Q: The target is ribose 5-phosphate isomerase B from unclassified Elusimicrobiota: MIAFGCDHAAFPAKEKIIDYLKSEGHKVIDCGCFSAESVDYPDYAQTVCRYVEKGECEKGILACGSGVGMSIAANKFYGIRAALCYSDEIASLASKHNDANVLCVGTRFFSSEQINKWIKIWIATPFEGNRHTKRIDKIKAIDNKCARRSK

The starting minibinder is: GLSPEDRRERRRLEREIRELIRQWKREAPLNTAIPASLEEQARRLKSGDLSVEQAEEQLKQGKKQMRNVREFLASR

Here is the predicted structure of the unmutated complex.
Amino acid sequence: MIAFGCDHAAFPAKEKIIDYLKSEGHKVIDCGCFSAESVDYPDYAQTVCRYVEKGECEKGILACGSGVGMSIAANKFYGIRAALCYSDEIASLASKHNDANVLCVGTRFFSSEQINKWIKIWIATPFEGNRHTKRIDKIKAIDNKCARRSK
Amino acid sequence: GLSPEDRRERRRLEREIRELIRQWKREAPLNTAIPASLEEQARRLKSGDLSVEQAEEQLKQGKKQMRNVREFLASR
Repeated sequence: MIAFGCDHAAFPAKEKIIDYLKSEGHKVIDCGCFSAESVDYPDYAQTVCRYVEKGECEKGILACGSGVGMSIAANKFYGIRAALCYSDEIASLASKHNDANVLCVGTRFFSSEQINKWIKIWIATPFEGNRHTKRIDKIKAIDNKCARRSK
Repeated sequence: GLSPEDRRERRRLEREIRELIRQWKREAPLNTAIPASLEEQARRLKSGDLSVEQAEEQLKQGKKQMRNVREFLASR
């Protein structure tokens, strides 16, 4: 199961991205937004990241104009490794090296066809493990340290 | 100013938006983004920054989104 969220800048591409995910056999929860009216992208990052954090979805996809804002916001949430993706190689490495559970994309700069290709690569590419595992464990340790301080 | 009919429509639409917010909070509590967006739209409708026509479209799209979420929840 995949959680999808976007702001108003990415809303025109939403249907094509969600339809693609469903055509590939994924169950998708559409977290919004639901129109071209202006919204605040961090609200959608929070919702998608909550679905991933709670284990309701294994992966999340966040879209805005550039993807940059979504990446910044998503990485504030416990257990989230959000990758800003703008190439085939980044889509592969985001999984292979970084075990990204959220992909952030920019619909102002890239077509839904390009974005769908990156999503496919990201989902299909397994985490490599090996030396990357201990680096991911250090990221998890940062999350744990921050969560203890907020309690 | 706004005509009496326009003010009456705005109040009706605000009530519908608030009912949709309540449904979202009850049925999909993990999604706090949609209720936040609907609260802002209700505020813009009340202030006049959102037209009646825009609010009707927002309600239509928001209700469509709720149906999609209900279908997803029923399928898991």

A: Every structure and binding outcome here is computed, with no experimental measurement behind it.

Q: Binder loop residue N31 hydrogen-bonds to the target's C31 backbone and touches T47, while binder S37 grazes target F34, V39 and Y44. Does N31M/S37Q make the binder less effective?

A: Yes, it is predicted less effective. Methionine lies against target I29, C31, T47 and Y51 without the hydrogen bond. Glutamine contacts target F34 and V39 and bonds to S35 and Y44, while binder Q65 loses its bond to target K14. The losses may outweigh the gains.

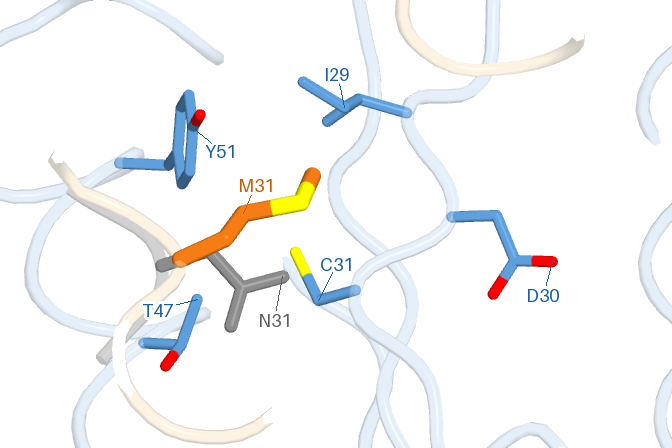
N31M beside target I29, C31, T47 and Y51, with the old side chain gray, the new one orange and target residues blue. The close-ups each come from a single predicted structure, whose polar contacts are dashed; the description keeps to bonds found in a majority of the models.

Q: Binder I34, in helix 2, rests on target F34, which G62 in binder helix 3 only brushes. Is I34V/G62A a gain, loss or wash?

A: A large predicted loss, so the starting design stays. Valine still meets target F34, alanine makes no steady contact, and the binder loses hydrogen bonds to target C31 and T47. Binder L38 also leaves F34, suggesting that helix 2 sits differently.

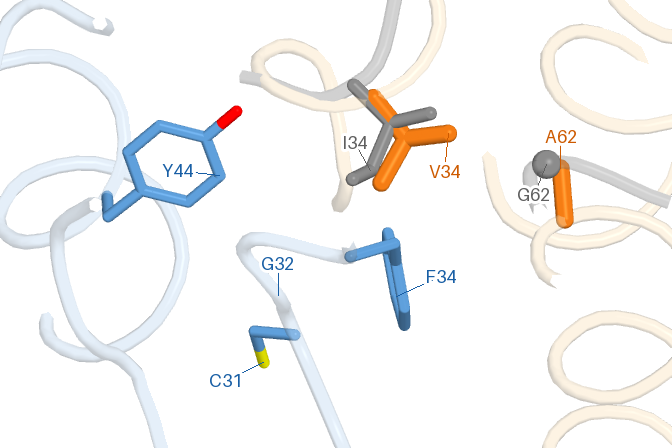
I34V/G62A beside target C31, G32, F34 and Y44.

Q: Binder S37 and G62 both skim target F34. Does S37Q/G62A retain less affinity than the starting design?

A: No, it is predicted to hold more and becomes the best design so far. Glutamine hydrogen-bonds to target S35, Y44 and the F34 backbone, and lies against F34 and V39. Alanine now meets F34 too. Glutamine's reach and alanine's methyl group may enclose this target loop together, although each swap has also appeared in a losing pair.

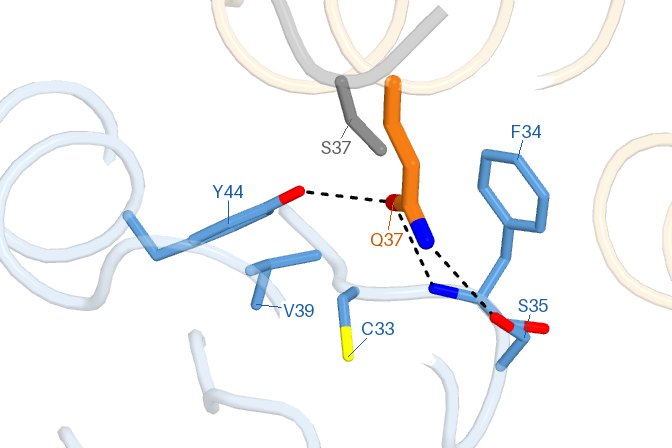
S37Q beside target F34, S35, V39 and Y44.

Q: In that design, binder L30 touches target Y51 and K54, and its backbone bonds to R50. Binder N31 still bonds to target C31. Is L30I/N31K predicted to be the better binder?

A: No, far worse, with no reliable bound arrangement. Branching near the backbone or the added positive charge may disturb the binder's loop.

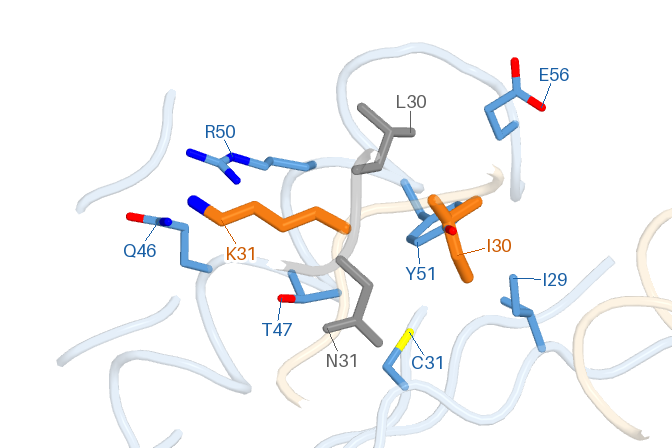
L30I/N31K laid onto the earlier design's pose, near target C31, T47, R50 and Y51.

Q: Binder L38 and Q58 both lean on target F34, and Q58 also meets S35. Does L38G/Q58F render the binder less effective?

A: Yes, much less in the prediction, and its placement becomes uncertain. Glycine removes a hydrophobic side chain and may loosen helix 2, while phenylalanine could crowd the target loop.

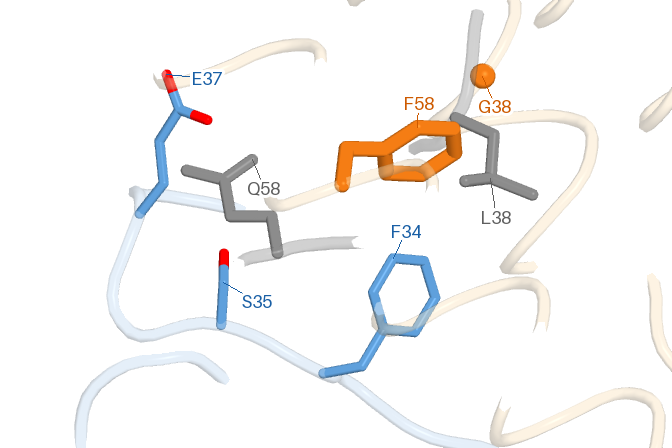
L38G/Q58F beside target F34, S35 and E37.

Q: Binder Q65 contacts target D30 and bonds to its backbone, while binder S75 touches target K27. Quick check on Q65W/S75K: gain, loss or wash?

A: A large computed loss, without a dependable pose. Tryptophan may be too bulky for glutamine's place, and lysine could be repelled by target K27.

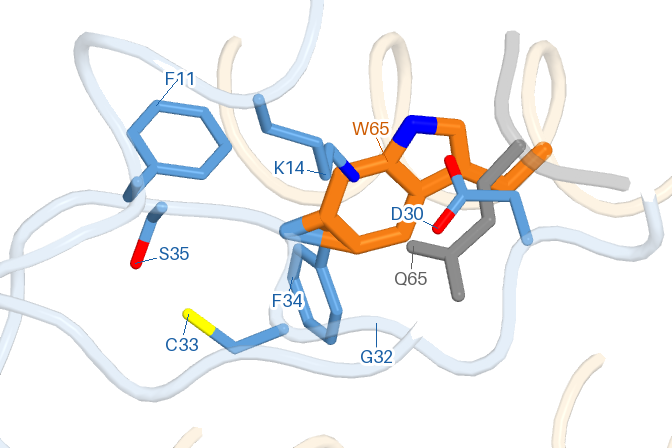
Q65W beside target F11, K14, D30 and F34.

Q: Binder N31 bonds to target C31, and binder L38 rests on target F34. Does N31L/L38I retain less affinity than the best design so far?

A: Yes, it is expected to retain far less. Leucine touches target I29, C31 and Y51 without the hydrogen bond, and isoleucine keeps the F34 contact. Binder T32 loses its bond to target R50, while contacts along helix 3 rearrange. These mixed changes don't explain so large a drop.

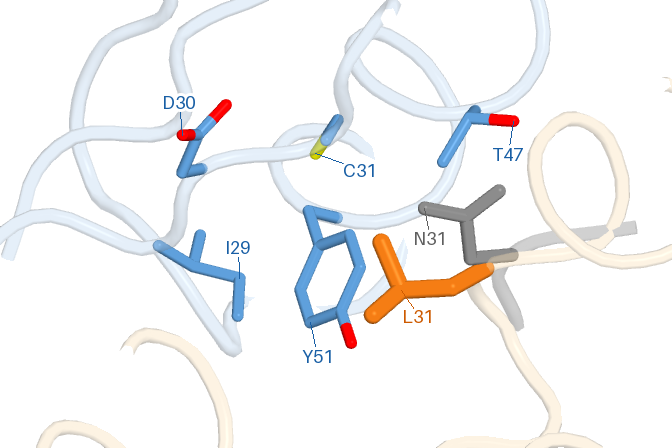
N31L beside target I29, C31, T47 and Y51.

Q: Binder Q37 bonds to target F34, S35 and Y44, and binder N31 to target C31. Is N31H/Q37W predicted to bind better?

A: No, far worse. Histidine bonds to target Y51 and the D30 backbone, but tryptophan only grazes Y44. Losing glutamine's hydrogen-bond network is a plausible cause.

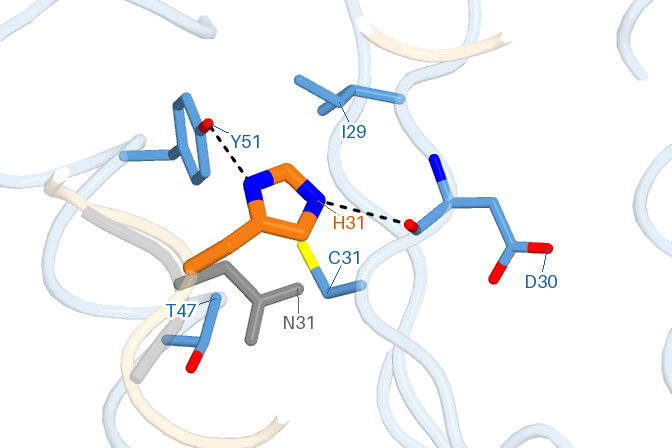
N31H beside target I29, D30, C31, T47 and Y51.

Q: Binder F72 nestles among target M1, K27, V28, I29 and C57, while binder Q37 holds that network. Does Q37M/F72Y make binding less effective?

A: Yes, predicted binding is far weaker, with no trustworthy placement. Methionine cannot reproduce glutamine's hydrogen bonds, and tyrosine's hydroxyl may fit poorly among those target residues. Either could be responsible.

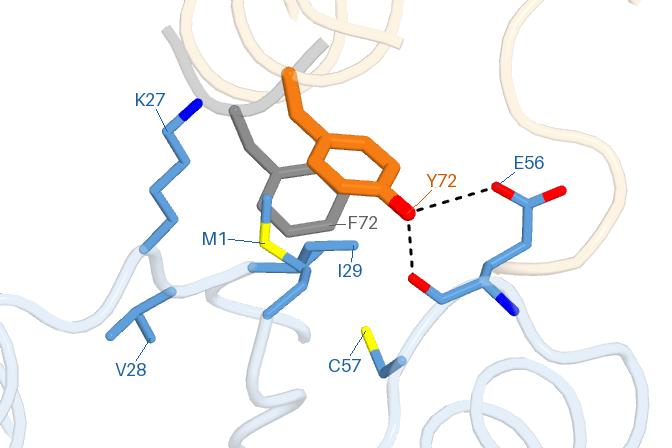
F72Y beside target M1, K27, V28, I29 and C57.

Q: N31M/Q37V replaces the binder amides that bond to target C31 and to the target loop around F34. Gain, loss or wash?

A: A large predicted loss, and the pose is unresolved. Valine is short and nonpolar, so it probably cannot bridge target S35 and Y44.

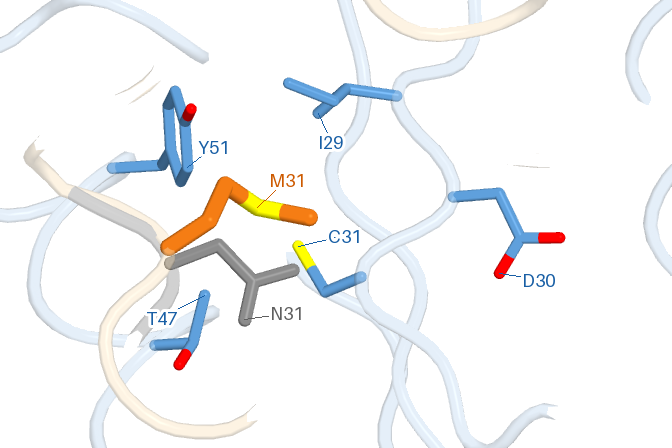
N31M beside target I29, C31, T47 and Y51.

Q: Binder N68 bonds to the backbone of target V28 and D30, and binder Q37 to target F34, S35 and Y44. Does Q37M/N68E retain less affinity?

A: Yes, far less is predicted, and no convincing complex emerges. Both swaps remove side-chain hydrogen-bond donors, and glutamate may also be repelled by target D30.

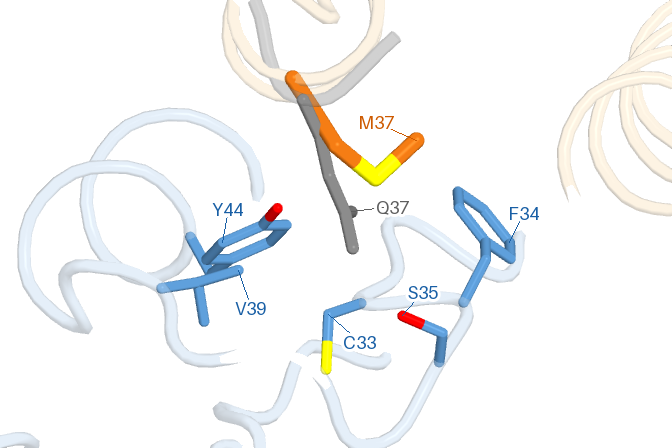
Q37M beside target F34, S35, V39 and Y44.

Q: Binder V69 touches target I29, and binder S75 touches target K27. Is V69R/S75Q predicted to be the better binder?

A: No, far worse, with no reliable pose to inspect. A long, charged arginine may suit the hydrophobic I29 surface poorly, though the glutamine could contribute.

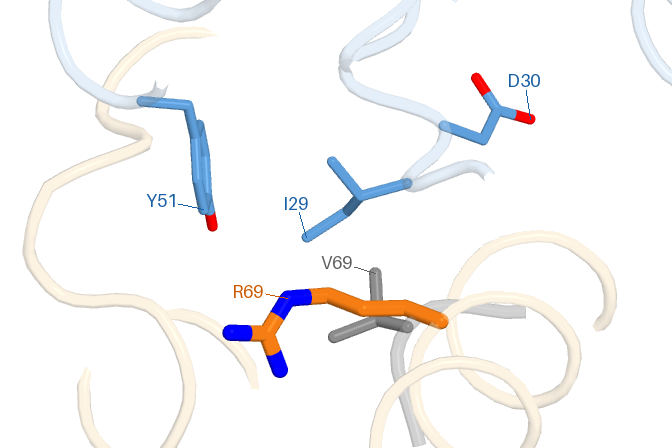
V69R laid onto the earlier design's pose, near target I29, D30 and Y51.

Q: Binder K64 forms a salt bridge with target E15, and binder F72 covers the target patch around I29. Does K64I/F72M render the binder less effective?

A: Yes, much less as modelled, and its position is uncertain. Giving up both a charge pair and a rigid aromatic ring probably loosens helix 3's hold.

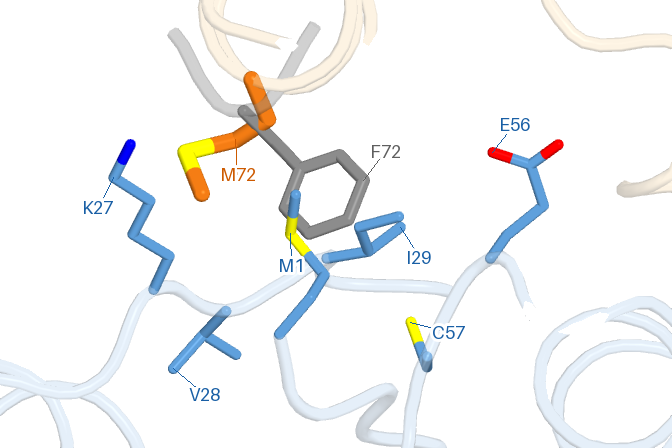
F72M beside target M1, K27, V28, I29 and C57.

Q: Binder A33, early in helix 2, sits against target D43 and Y44, while binder N31 meets target C31 and T47. Is N31M/A33P a gain, loss or wash?

A: A predicted gain, and both swaps carry forward. Methionine spreads over target I29, C31, T47 and Y51, and proline keeps alanine's contacts. Proline often suits a helix's first turn and may steady the neighboring loop. Since N31M also appears in losing variants, any benefit from it seems to depend on context.

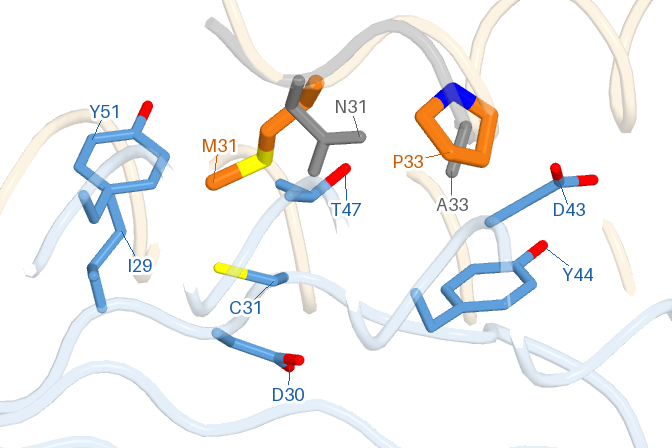
N31M/A33P beside target I29, C31, D43, Y44, T47 and Y51.

Q: Binder Q37 still bonds to target S35 and Y44, and binder loop residue L50 brushes target E37. Does Q37I/L50R retain less affinity than this new design?

A: Yes, far less by prediction, without a dependable bound structure. Isoleucine cannot make glutamine's side-chain bonds, which is the likely cost, although arginine's effect isn't separated.

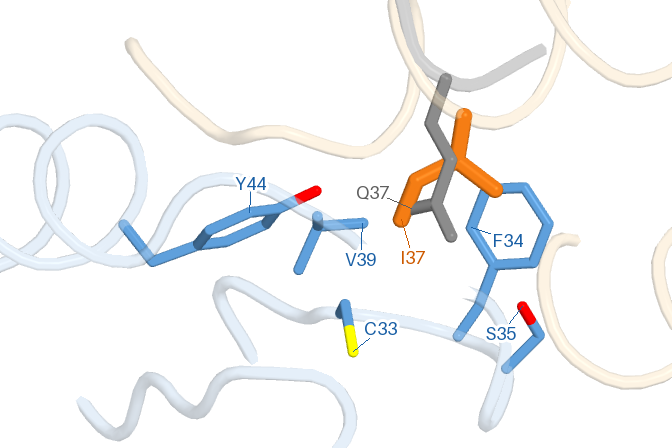
Q37I laid onto the earlier design's pose, near target F34, S35, V39 and Y44.

Q: Neither Q23 in binder helix 1 nor E40 in helix 2 steadily touches the target. Is Q23D/E40R predicted to bind better?

A: Yes, predicted better, making it the best design so far. Aspartate makes no steady contact and arginine only skims target V39, so contacts don't explain the gain. A positive charge might suit the acidic target surface around E37 and D43.

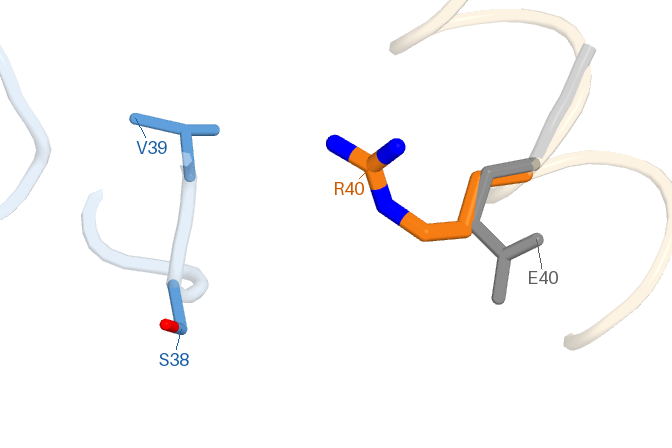
E40R beside target S38 and V39.

Q: Binder K64 and R76 form salt bridges with target E15 and E56 respectively, and R76 also touches target M1. Does K64L/R76Y make the binder less effective?

A: Yes, it is predicted less effective. Leucine has no steady contact, and tyrosine keeps only M1. The missing salt bridges probably account for the decline.

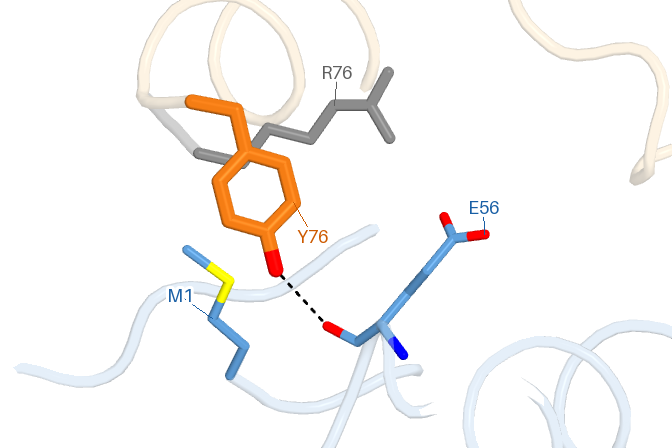
R76Y beside target M1 and E56.

Q: Binder F72 covers the target patch around I29, next to binder R76's bridge to target E56. Is F72E/R76E a gain, loss or wash?

A: A large computed loss. Binder E72 touches only target K27, and binder E76 only target M1. The swaps likely uncover hydrophobic surface and turn attraction to E56 into repulsion.

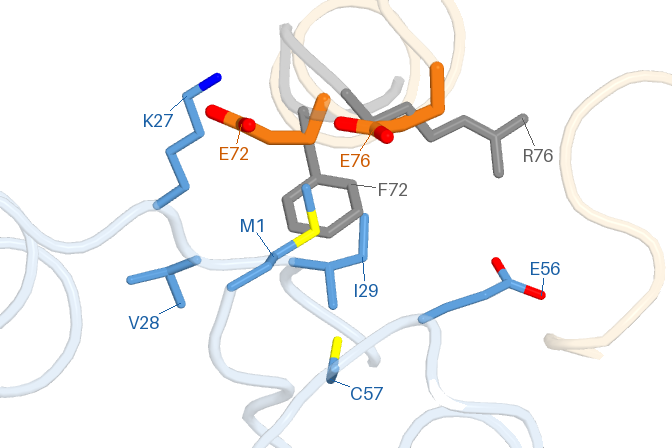
F72E/R76E beside target M1, K27, I29, E56 and C57.

Q: Binder P33 rests on target D43 and Y44, and binder Q58 on target F34 and S35. Does P33F/Q58Y retain less affinity?

A: Yes, it is predicted to retain far less. Tyrosine keeps glutamine's contacts, but phenylalanine misses target Y44, and binder Q37 loses its bond to target S35. The larger rings may nudge helix 2 out of place.

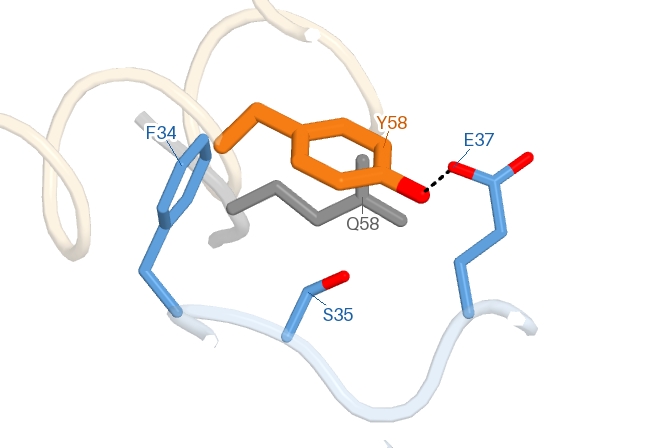
Q58Y beside target F34, S35 and E37.

Q: Which design is best overall?

A: The one carrying Q23D/N31M/A33P/S37Q/E40R/G62A, which is predicted to bind far better than the start and has a confidently modelled interface: GLSPEDRRERRRLEREIRELIRDWKREAPLMTPIPAQLERQARRLKSGDLSVEQAEEQLKQAKKQMRNVREFLASR

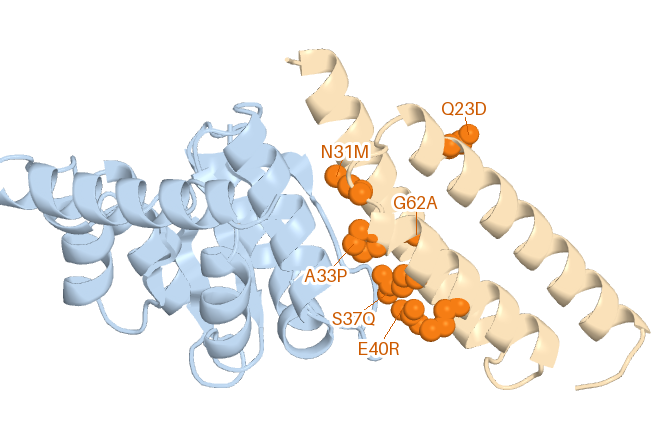
The final complex, with the target pale blue, the binder pale orange and the side chains changed from the start as orange spheres.

Q: What does this target want from a binder?

A: The predictions favor surrounding target F34 with binder I34, L38 and a small A62, alongside glutamines 37, 41, 58 and 61. Binder Q37 also bonds to target S35 and Y44, and every variant replacing it fares far worse. Nearby, they favor nonpolar binder L30 and M31 against target Y51, with binder P33 against target D43 and Y44.

Along binder helix 3, they favor the amides Q65 and N68 for bonding to the target backbone around D30, and aromatic F72 over target I29 and C57. Positive binder R44, K64 and R76 pair with target E37, E15 and E56 respectively, and binder D23 with R40 is favored for less clear reasons.

Because the swaps come in pairs, individual roles remain inferences. Still, the predictions argue against removing those amides or salt bridges, putting bulky rings at binder positions 33, 37, 58 or 65, or placing charges against target I29.